Fitting a nanobody to a bacterial carrier domain

How does a binder hold a small helical surface on which greasy, polar and charged groups lie side by side? Covering a leucine or an alanine pays off by shedding water, but covering a neighboring threonine or glutamate can be costly unless the binder replaces the hydrogen bonds that water supplied. That is the problem posed by this target, a carrier domain-containing protein from Actinomycetota, of which the sequence here may be a single domain.

Target sequence: MSNVLTDHTIKTLLVAVGADPAIETTDFDASFEDLDLDSLARAEFAARVREATGVDVEDRLDPTVTPSAVRRMVLDQLSTVDG

Starting nanobody (VHH) sequence: QVQLAESGGGLVQPGGSLRLSCSASGGDPKIFEMGWYRQAPGKQRELVASILLLSDPLTNYADSVKGRFTISRDNVEKRVYLEMNNLKPEDTAVYYCNAGSVLGEYWGQGTQVTVSS

Folding the sequences together gives this model.
Amino acid sequence: MSNVLTDHTIKTLLVAVGADPAIETTDFDASFEDLDLDSLARAEFAARVREATGVDVEDRLDPTVTPSAVRRMVLDQLSTVDG
Amino acid sequence: QVQLAESGGGLVQPGGSLRLSCSASGGDPKIFEMGWYRQAPGKQRELVASILLLSDPLTNYADSVKGRFTISRDNVEKRVYLEMNNLKPEDTAVYYCNAGSVLGEYWGQGTQVTVSS
Repeated sequence: MSNVLTDHTIKTLLVAVGADPAIETTDFDASFEDLDLDSLARAEFAARVREATGVDVEDRLDPTVTPSAVRRMVLDQLSTVDG
Repeated sequence: QVQLAESGGGLVQPGGSLRLSCSASGGDPKIFEMGWYRQAPGKQRELVASILLLSDPLTNYADSVKGRFTISRDNVEKRVYLEMNNLKPEDTAVYYCNAGSVLGEYWGQGTQVTVSS
């Protein structure tokens, strides 16, 4: 399977929207709420994901979603698109 | 299909500098990230630096290279550079260009960097 939104990419995006720079990949299973990322941060995260991948996940990012779940949403969306 | 062309490796003395270059060709319009990994003998491959090719580009560096290495991109082409300054023996490794797209991940062939007096 393709390596879309690798761990370092996810961390870079999380830190860019306000996450602690010390977060680790095990933190990608914590919700946006647990990472103290509010609705503005979630919207900014979604915008950067859309710019990078073409997949818009903003409407699916409630506070309980995790960064790992976002990666799966993107991969699932891309796997259904025939180019 | 994307192909990555690397250049710039070599032998250098401690405190010296090298510049690595990597260009992506083959017409994948959705490459959104490029970067460099390295692998020293007996160690796992590790991220050195990456850059997201977005309108507001974002960079990431391994702690061991912060302040010494700089990743940058060519504004015209899918090309990235790694400026390596104040090189140390522990930077000795094979450096691999990496590119990420929605279609897949791509790797260069690797270029040897050796830092030794």

Every structure and every statement about binding here comes from computational prediction, with no measurement behind it. Residues are numbered sequentially along each chain, without an antibody numbering scheme.

The site takes in the target's N-terminal loop, a helical stretch from His8 to Ala16, another from Arg48 to Thr53, and Leu78. The nanobody meets it with its three binding loops, CDR1 to CDR3, and part of its framework. Each round makes one or two substitutions in the best design so far and is judged against that design.

What happens with S101E, in CDR3? Predicted binding is weaker. The binder's Ser101 only grazes the target's Val4, and with glutamate there the complex cannot be modelled reliably. A longer, charged side chain may fit poorly beside a hydrocarbon group, though so slight a contact explains little. The starting design stays.

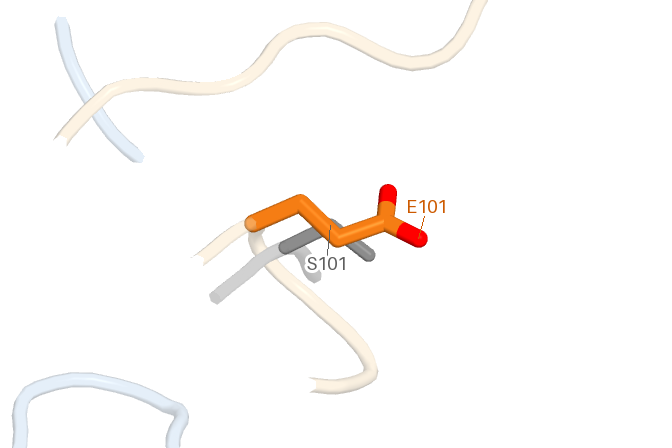
S101E, with no target residue near enough to draw; close-ups show the old side chain in gray, the new one in orange and target residues in blue. The close-ups each come from a single predicted structure, whose polar contacts are dashed; the text counts only contacts that most of the models share.

How do L52I and L58I, both in CDR2, fare together? The pair is predicted to be neutral. Position 52 trades the target's Thr9 for Thr12 and stays against Leu13. Position 58 keeps the target's Thr12 and Ala16 but leaves Arg48, which also loses its salt bridge to the binder's Asp56. Isoleucine matches leucine in size and greasiness, so it probably covers this helix about as well. Neither substitution is kept.

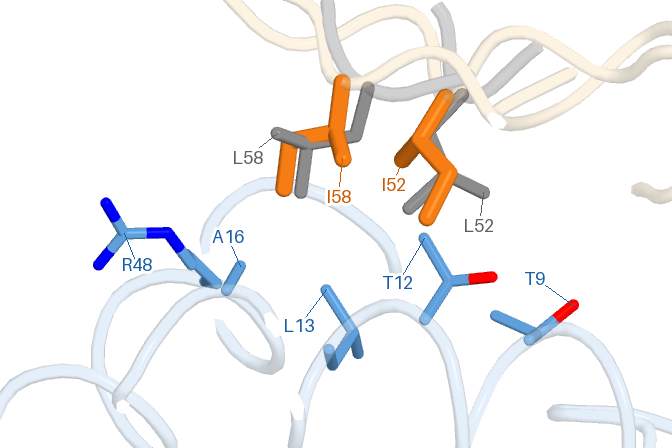
L52I and L58I with the target's Thr9, Thr12, Leu13, Ala16 and Arg48.

What do G104A and E105L do in CDR3? Predicted binding is essentially unchanged. The binder's Gly104 has no consistent partner, while alanine just reaches the target's Ser2. Leucine at 105 still lies against the target's Asn3 but cannot make glutamate's hydrogen bond to it, and the backbone of the binder's Val102 gains one to Ser2. These small changes may offset each other, and the pair is set aside.

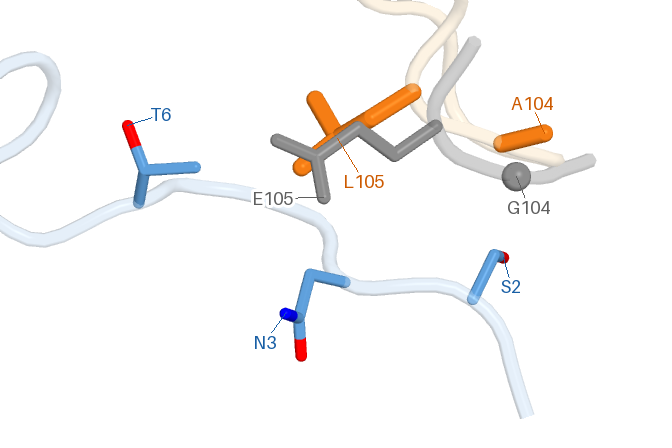
G104A and E105L with the target's Ser2, Asn3 and Thr6.

What is the effect of F32Y, in CDR1? It is predicted to strengthen binding. The binder's Phe32 rests against the target's Ala52. Tyrosine preserves that contact and adds a hydrogen bond to the backbone of the target's Leu5. Since the two side chains differ only by a hydroxyl, the likely benefit is that one residue now both covers a helix and ties down the N-terminal loop. This becomes the best design so far.

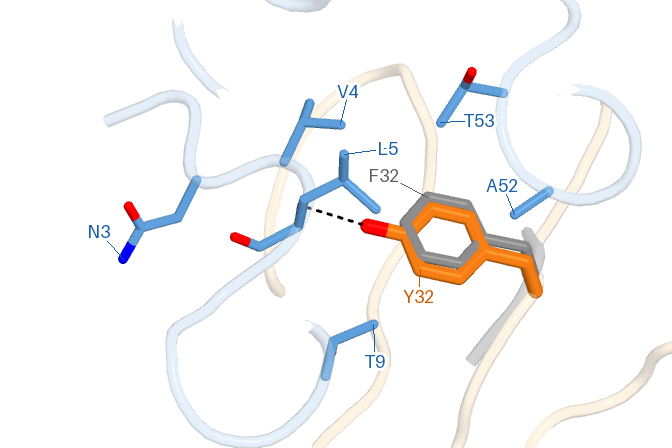
F32Y with the target's Asn3, Val4, Leu5, Thr9, Ala52 and Thr53.

Does S55E, in CDR2, change the picture? It is predicted to be neutral. The binder's Ser55 hydrogen-bonds to the target's Glu51 through both backbone and side chain. Glutamate retains only the backbone bond and sets its negative charge near that of Glu51. The target's Arg48 gains contact with the binder's Leu54 and loses the bridge to Asp56. The backbone bond may be what matters most here, with water softening the repulsion. Serine stays for now.

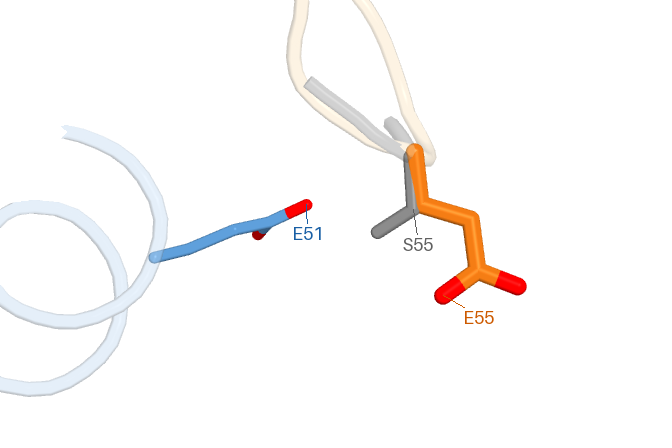
S55E with the target's Glu51.

What follows from pairing D56E in CDR2 with S101M in CDR3? The combination is predicted to impair binding. Beforehand, the binder's Asp56 forms its salt bridge with the target's Arg48, and Ser101 brushes Val4. Afterwards no dependable arrangement of the two chains emerges. Both side chains grow, and the cost cannot be assigned to either, although this is another setback involving a larger residue at 101. Both are discarded.

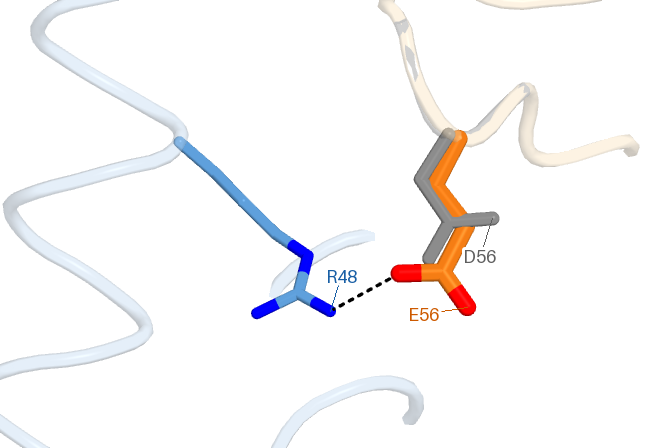
D56E with the target's Arg48.

What does E105T do by itself in CDR3? Predicted binding holds level. Threonine remains against the target's Asn3 without the hydrogen bond that glutamate makes. Taken with the earlier leucine, this suggests that neither that bond nor the negative charge contributes much. The binder keeps Glu105.

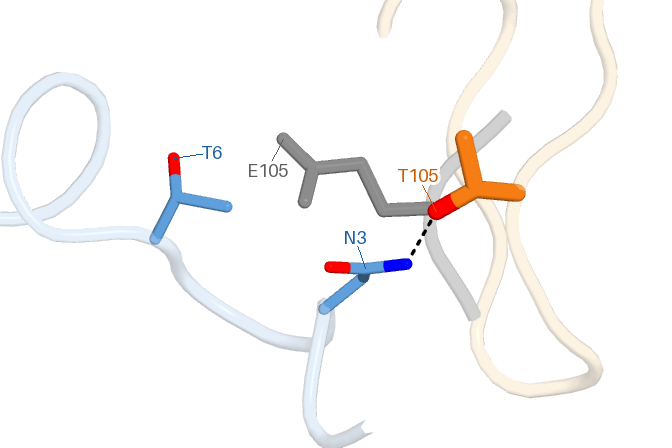
E105T with the target's Asn3 and Thr6.

How does the interface respond to L52H, in CDR2? This substitution is predicted to weaken binding sharply. In the best design so far, the binder's Leu52 sits against the target's Thr12 and Leu13, whereas the histidine variant yields no trustworthy complex. A flat, polar ring is probably a poor replacement for a branched hydrocarbon on this patch, which fits the earlier tolerance of isoleucine. Leucine stays.

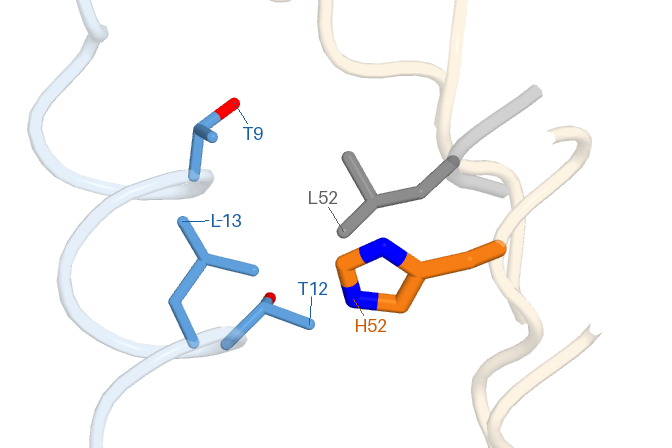
L52H with the target's Thr9, Thr12 and Leu13.

What comes of S50G and L58R, both in CDR2? Together they are predicted to diminish binding. Position 50 makes only glancing contact with the target's His8, as serine or as glycine. The binder's Leu58 lies across the target's Thr12, Ala16 and Arg48, while arginine keeps only Ala16 and brings a positive charge close to Arg48.

Elsewhere, the binder's Val102 leaves the target's Leu78. New contacts, from the binder's Tyr32 to the target's Thr9 and from Glu33 and Glu105 to the target's Thr6, evidently do not compensate. Repulsion and lost hydrophobic cover are plausible causes, but the glycine may contribute. The pair is dropped.

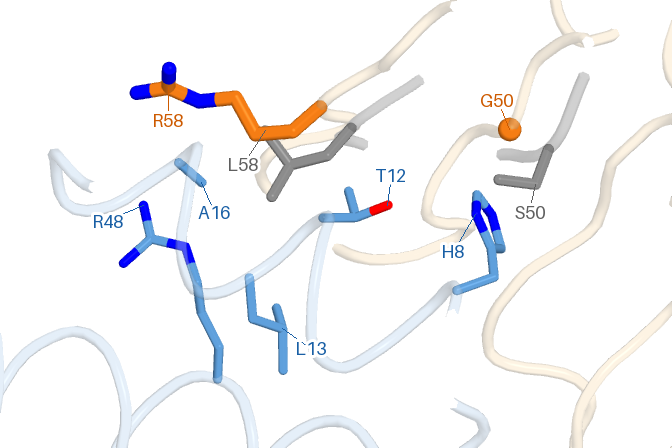
S50G and L58R with the target's His8, Thr12, Leu13, Ala16 and Arg48.

Where do Y32M in CDR1 and L58Y in CDR2 lead? Predicted binding is much weaker, and the model cannot place the nanobody with any assurance. Methionine lacks the ring that the binder's Tyr32 lays against the target's Ala52 and the hydroxyl it offers to the Leu5 backbone. Tyrosine at 58 may be too bulky for leucine's place among the target's Thr12, Ala16 and Arg48. Either could account for the loss, and neither is retained.

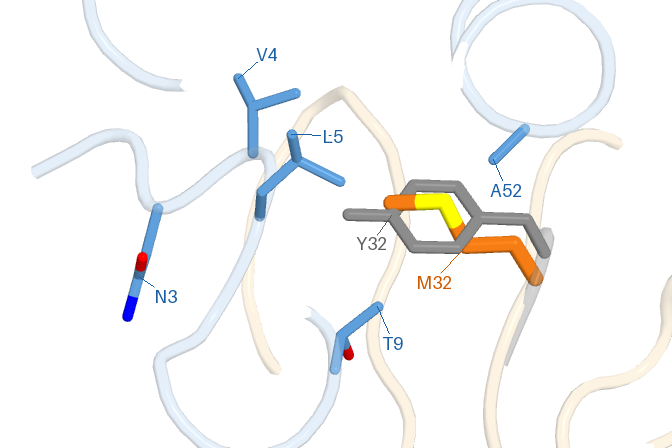
Y32M with the target's Asn3, Val4, Leu5, Thr9 and Ala52.

What about E33R in CDR1 with D56N in CDR2? The pair is predicted to be strongly deleterious. The binder's Glu33 hydrogen-bonds to the target's His8 and Thr9, and Asp56 pairs with Arg48; the variant has no credible bound structure. Arginine cannot accept hydrogen bonds as glutamate does, and asparagine cannot form a salt bridge. Because that bridge has vanished before at no net cost, suspicion leans toward E33R, without proof. Both acidic residues stay.

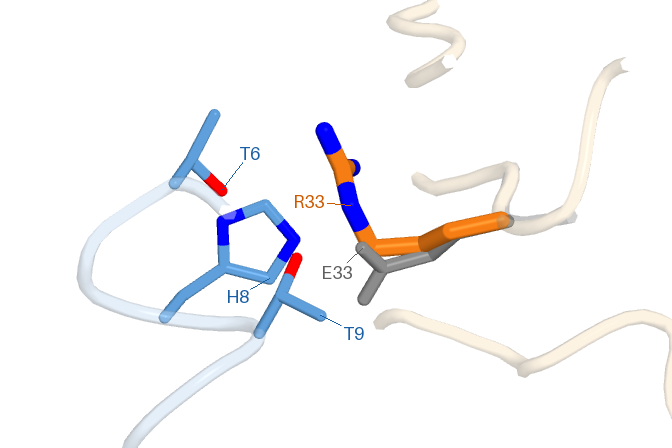
E33R, laid onto the earlier design's pose, with the target's Thr6, His8 and Thr9.

How do L52R in CDR2 and S101T in CDR3 turn out? They are predicted to impair binding severely, leaving the geometry of the complex unresolved. Arginine puts a long, charged side chain where leucine covers the target's Thr12 and Leu13, and threonine adds a methyl group where serine skims Val4. The result echoes L52H, but position 101 is also sensitive, so the two may share the cost. Neither goes forward.

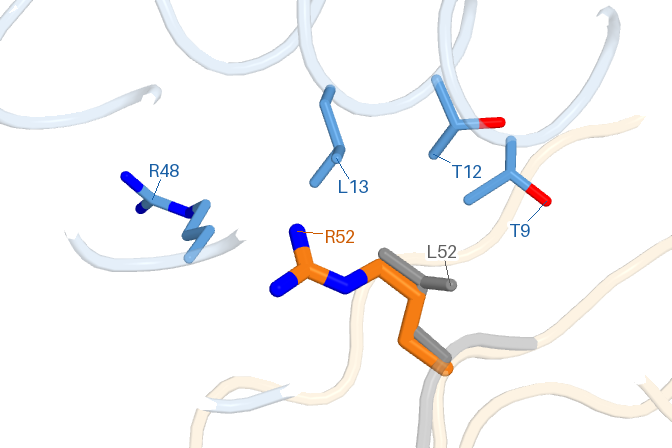
L52R, laid onto the earlier design's pose, with the target's Thr9, Thr12, Leu13 and Arg48.

What do L52V and S55D do together in CDR2? Predicted binding falls steeply, and no reliable complex is found. Valine is greasy but shorter than leucine, and may not reach across the target's Thr12 and Leu13. Aspartate replaces serine's hydroxyl with a negative charge near the target's Glu51. Glutamate is tolerated at 55, which points toward the valine, though aspartate holds its charge closer to the backbone and could behave differently. The pair is rejected.

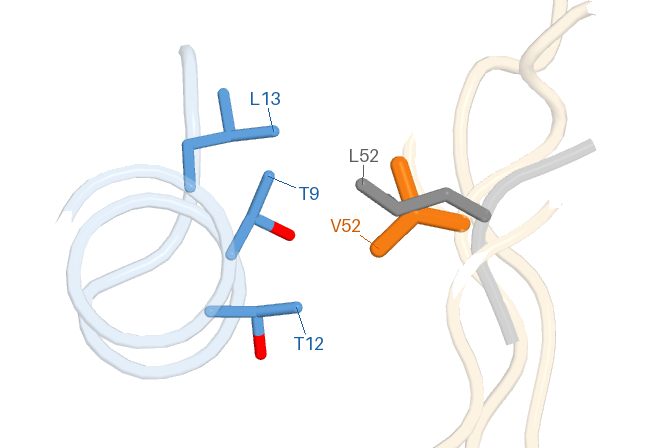
L52V with the target's Thr9, Thr12 and Leu13.

What is the result of S55K in CDR2 with L103S in CDR3? The pair is predicted to boost binding. Lysine keeps the backbone hydrogen bond to the target's Glu51 and gives up serine's side-chain bond, with no salt bridge in its place. Position 103 only skims the target's Ser2, before and after. As with S55E, the target's Arg48 gains the binder's Leu54 and loses Asp56.

The contacts do not explain the gain. A positive charge near Glu51 might help, as might removing a largely unused greasy side chain at 103. Both substitutions enter the best design so far.

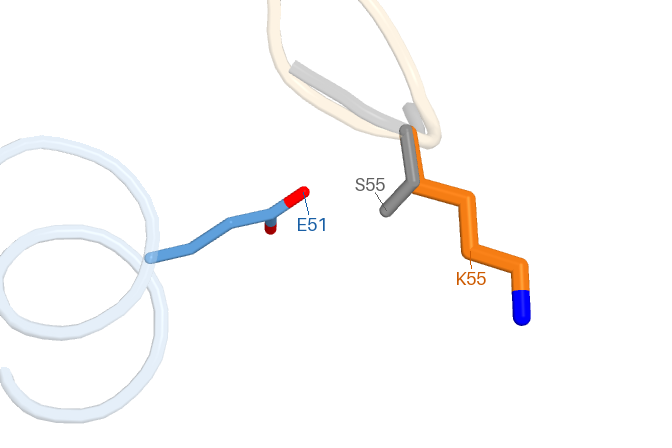
S55K with the target's Glu51.

How does this design take Y32F in CDR1 and S103T in CDR3? Predicted binding is far weaker, with no convincing placement of the nanobody. The binder's Tyr32 here touches the target's Val4 as well as Ala52, and phenylalanine removes the hydroxyl that bonds to the Leu5 backbone. Ser103 hardly meets the target's Ser2. The loss agrees with the earlier benefit of tyrosine, although threonine may add to it. Tyr32 and Ser103 remain.

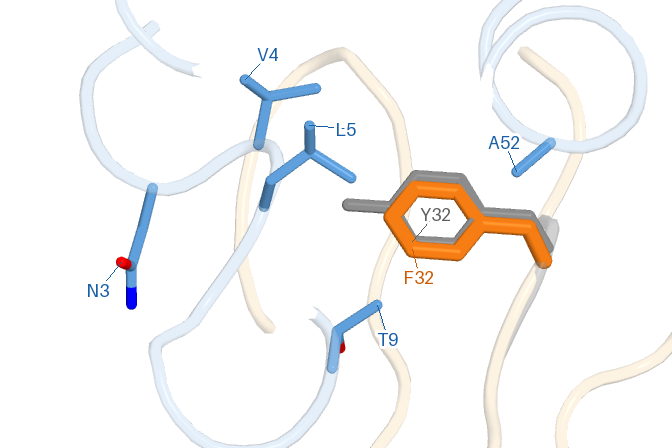
Y32F with the target's Asn3, Val4, Leu5, Thr9 and Ala52.

What happens with I31L in CDR1 and G104A in CDR3? They are predicted to weaken binding greatly, and the variant gives no well-defined complex. The binder's Ile31 has no lasting contact with the target, and Gly104 only brushes the target's Ser2 and Val4, so contacts offer little explanation. Altered loop shape is one possibility. G104A belonged to a neutral pair earlier, but in a different background, so it cannot be cleared. Both are left behind.

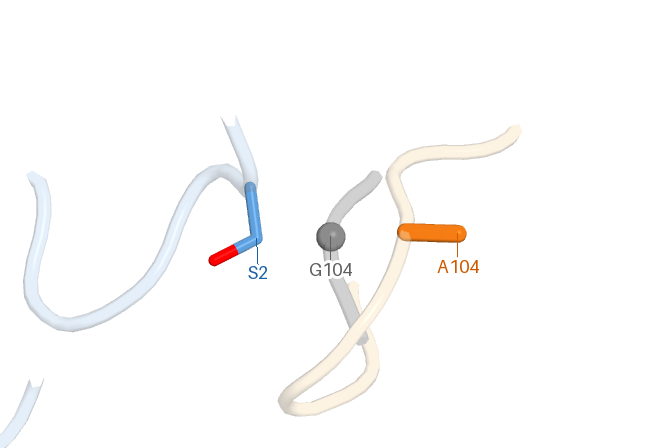
G104A with the target's Ser2.

What do S50H in CDR2 and G100N in CDR3 bring? Together they are predicted to improve binding. Where the binder's Ser50 scarcely reaches the target's His8, histidine settles against it and hydrogen-bonds to Thr12. Asparagine at 100 lightly touches the target's Asn3, where glycine had no regular partner.

Some contacts go: the binder's Lys30 loses a hydrogen bond to the target's Glu51 backbone, Tyr32 leaves Val4, and Glu33 loses its bond to His8. Histidine filling spare space with a ring that can also hydrogen-bond is the most visible explanation, but the asparagine's share is unknown. Both substitutions are kept.

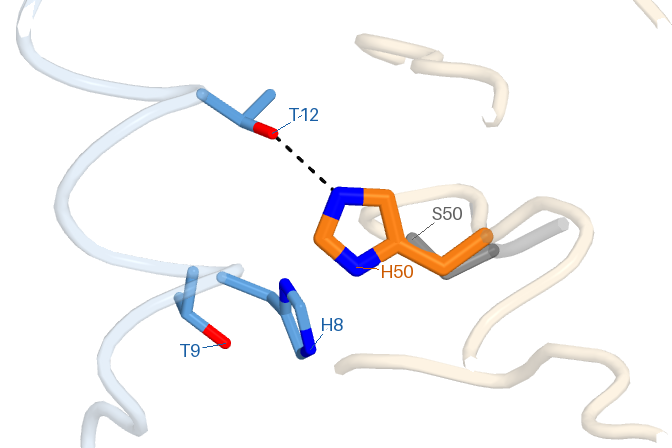
S50H with the target's His8, Thr9 and Thr12.

That design is the best overall, carrying F32Y, S50H, S55K, G100N and L103S. Its predicted binding is much stronger than the starting nanobody's, and its interface is modelled with moderate confidence.

Final sequence: QVQLAESGGGLVQPGGSLRLSCSASGGDPKIYEMGWYRQAPGKQRELVAHILLLKDPLTNYADSVKGRFTISRDNVEKRVYLEMNNLKPEDTAVYYCNANSVSGEYWGQGTQVTVSS

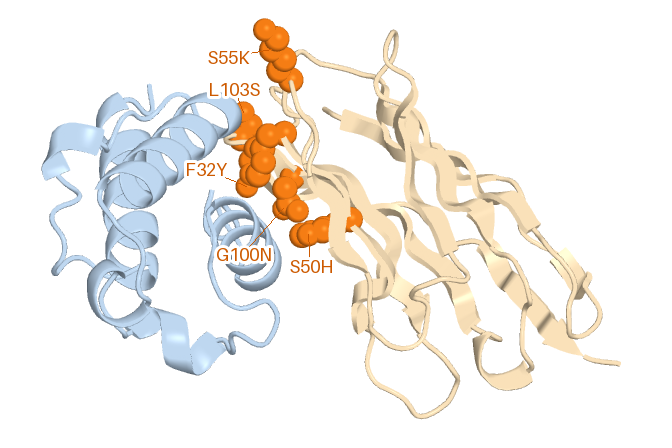
The whole final complex, with the target in pale blue, the binder in pale orange and the side chains that differ from the start as orange spheres.

What, then, does this target want? The predictions favor tyrosine at binder position 32, covering the target's Ala52 while bonding to the Leu5 backbone, and a hydrocarbon of leucine's size at 52, over the target's Thr9, Thr12 and Leu13. Around the target's His8 they favor histidine at 50, tested only alongside Asn100, with the binder's Tyr37 and Leu47 close by and Glu33 bonding to the target's Thr9. Leucine or isoleucine suits position 58, against the target's Ala16. The binder's Leu54, on the target's Arg48, Glu51 and Ala52, and Val102, on Thr53 and Leu78, complete the hydrophobic cover, though neither is ever varied.

There is more freedom at binder position 105, and at 55, where serine, glutamate and lysine all keep the backbone bond to the target's Glu51; lysine is favored in company with Ser103. The salt bridge to the target's Arg48 appears dispensable. The predictions argue most directly against histidine at 52 and glutamate at 101. On the less certain evidence of paired substitutions, they also discourage arginine or valine at 52, arginine at 33, arginine or tyrosine at 58, other enlargements of Ser101, and replacing Tyr32.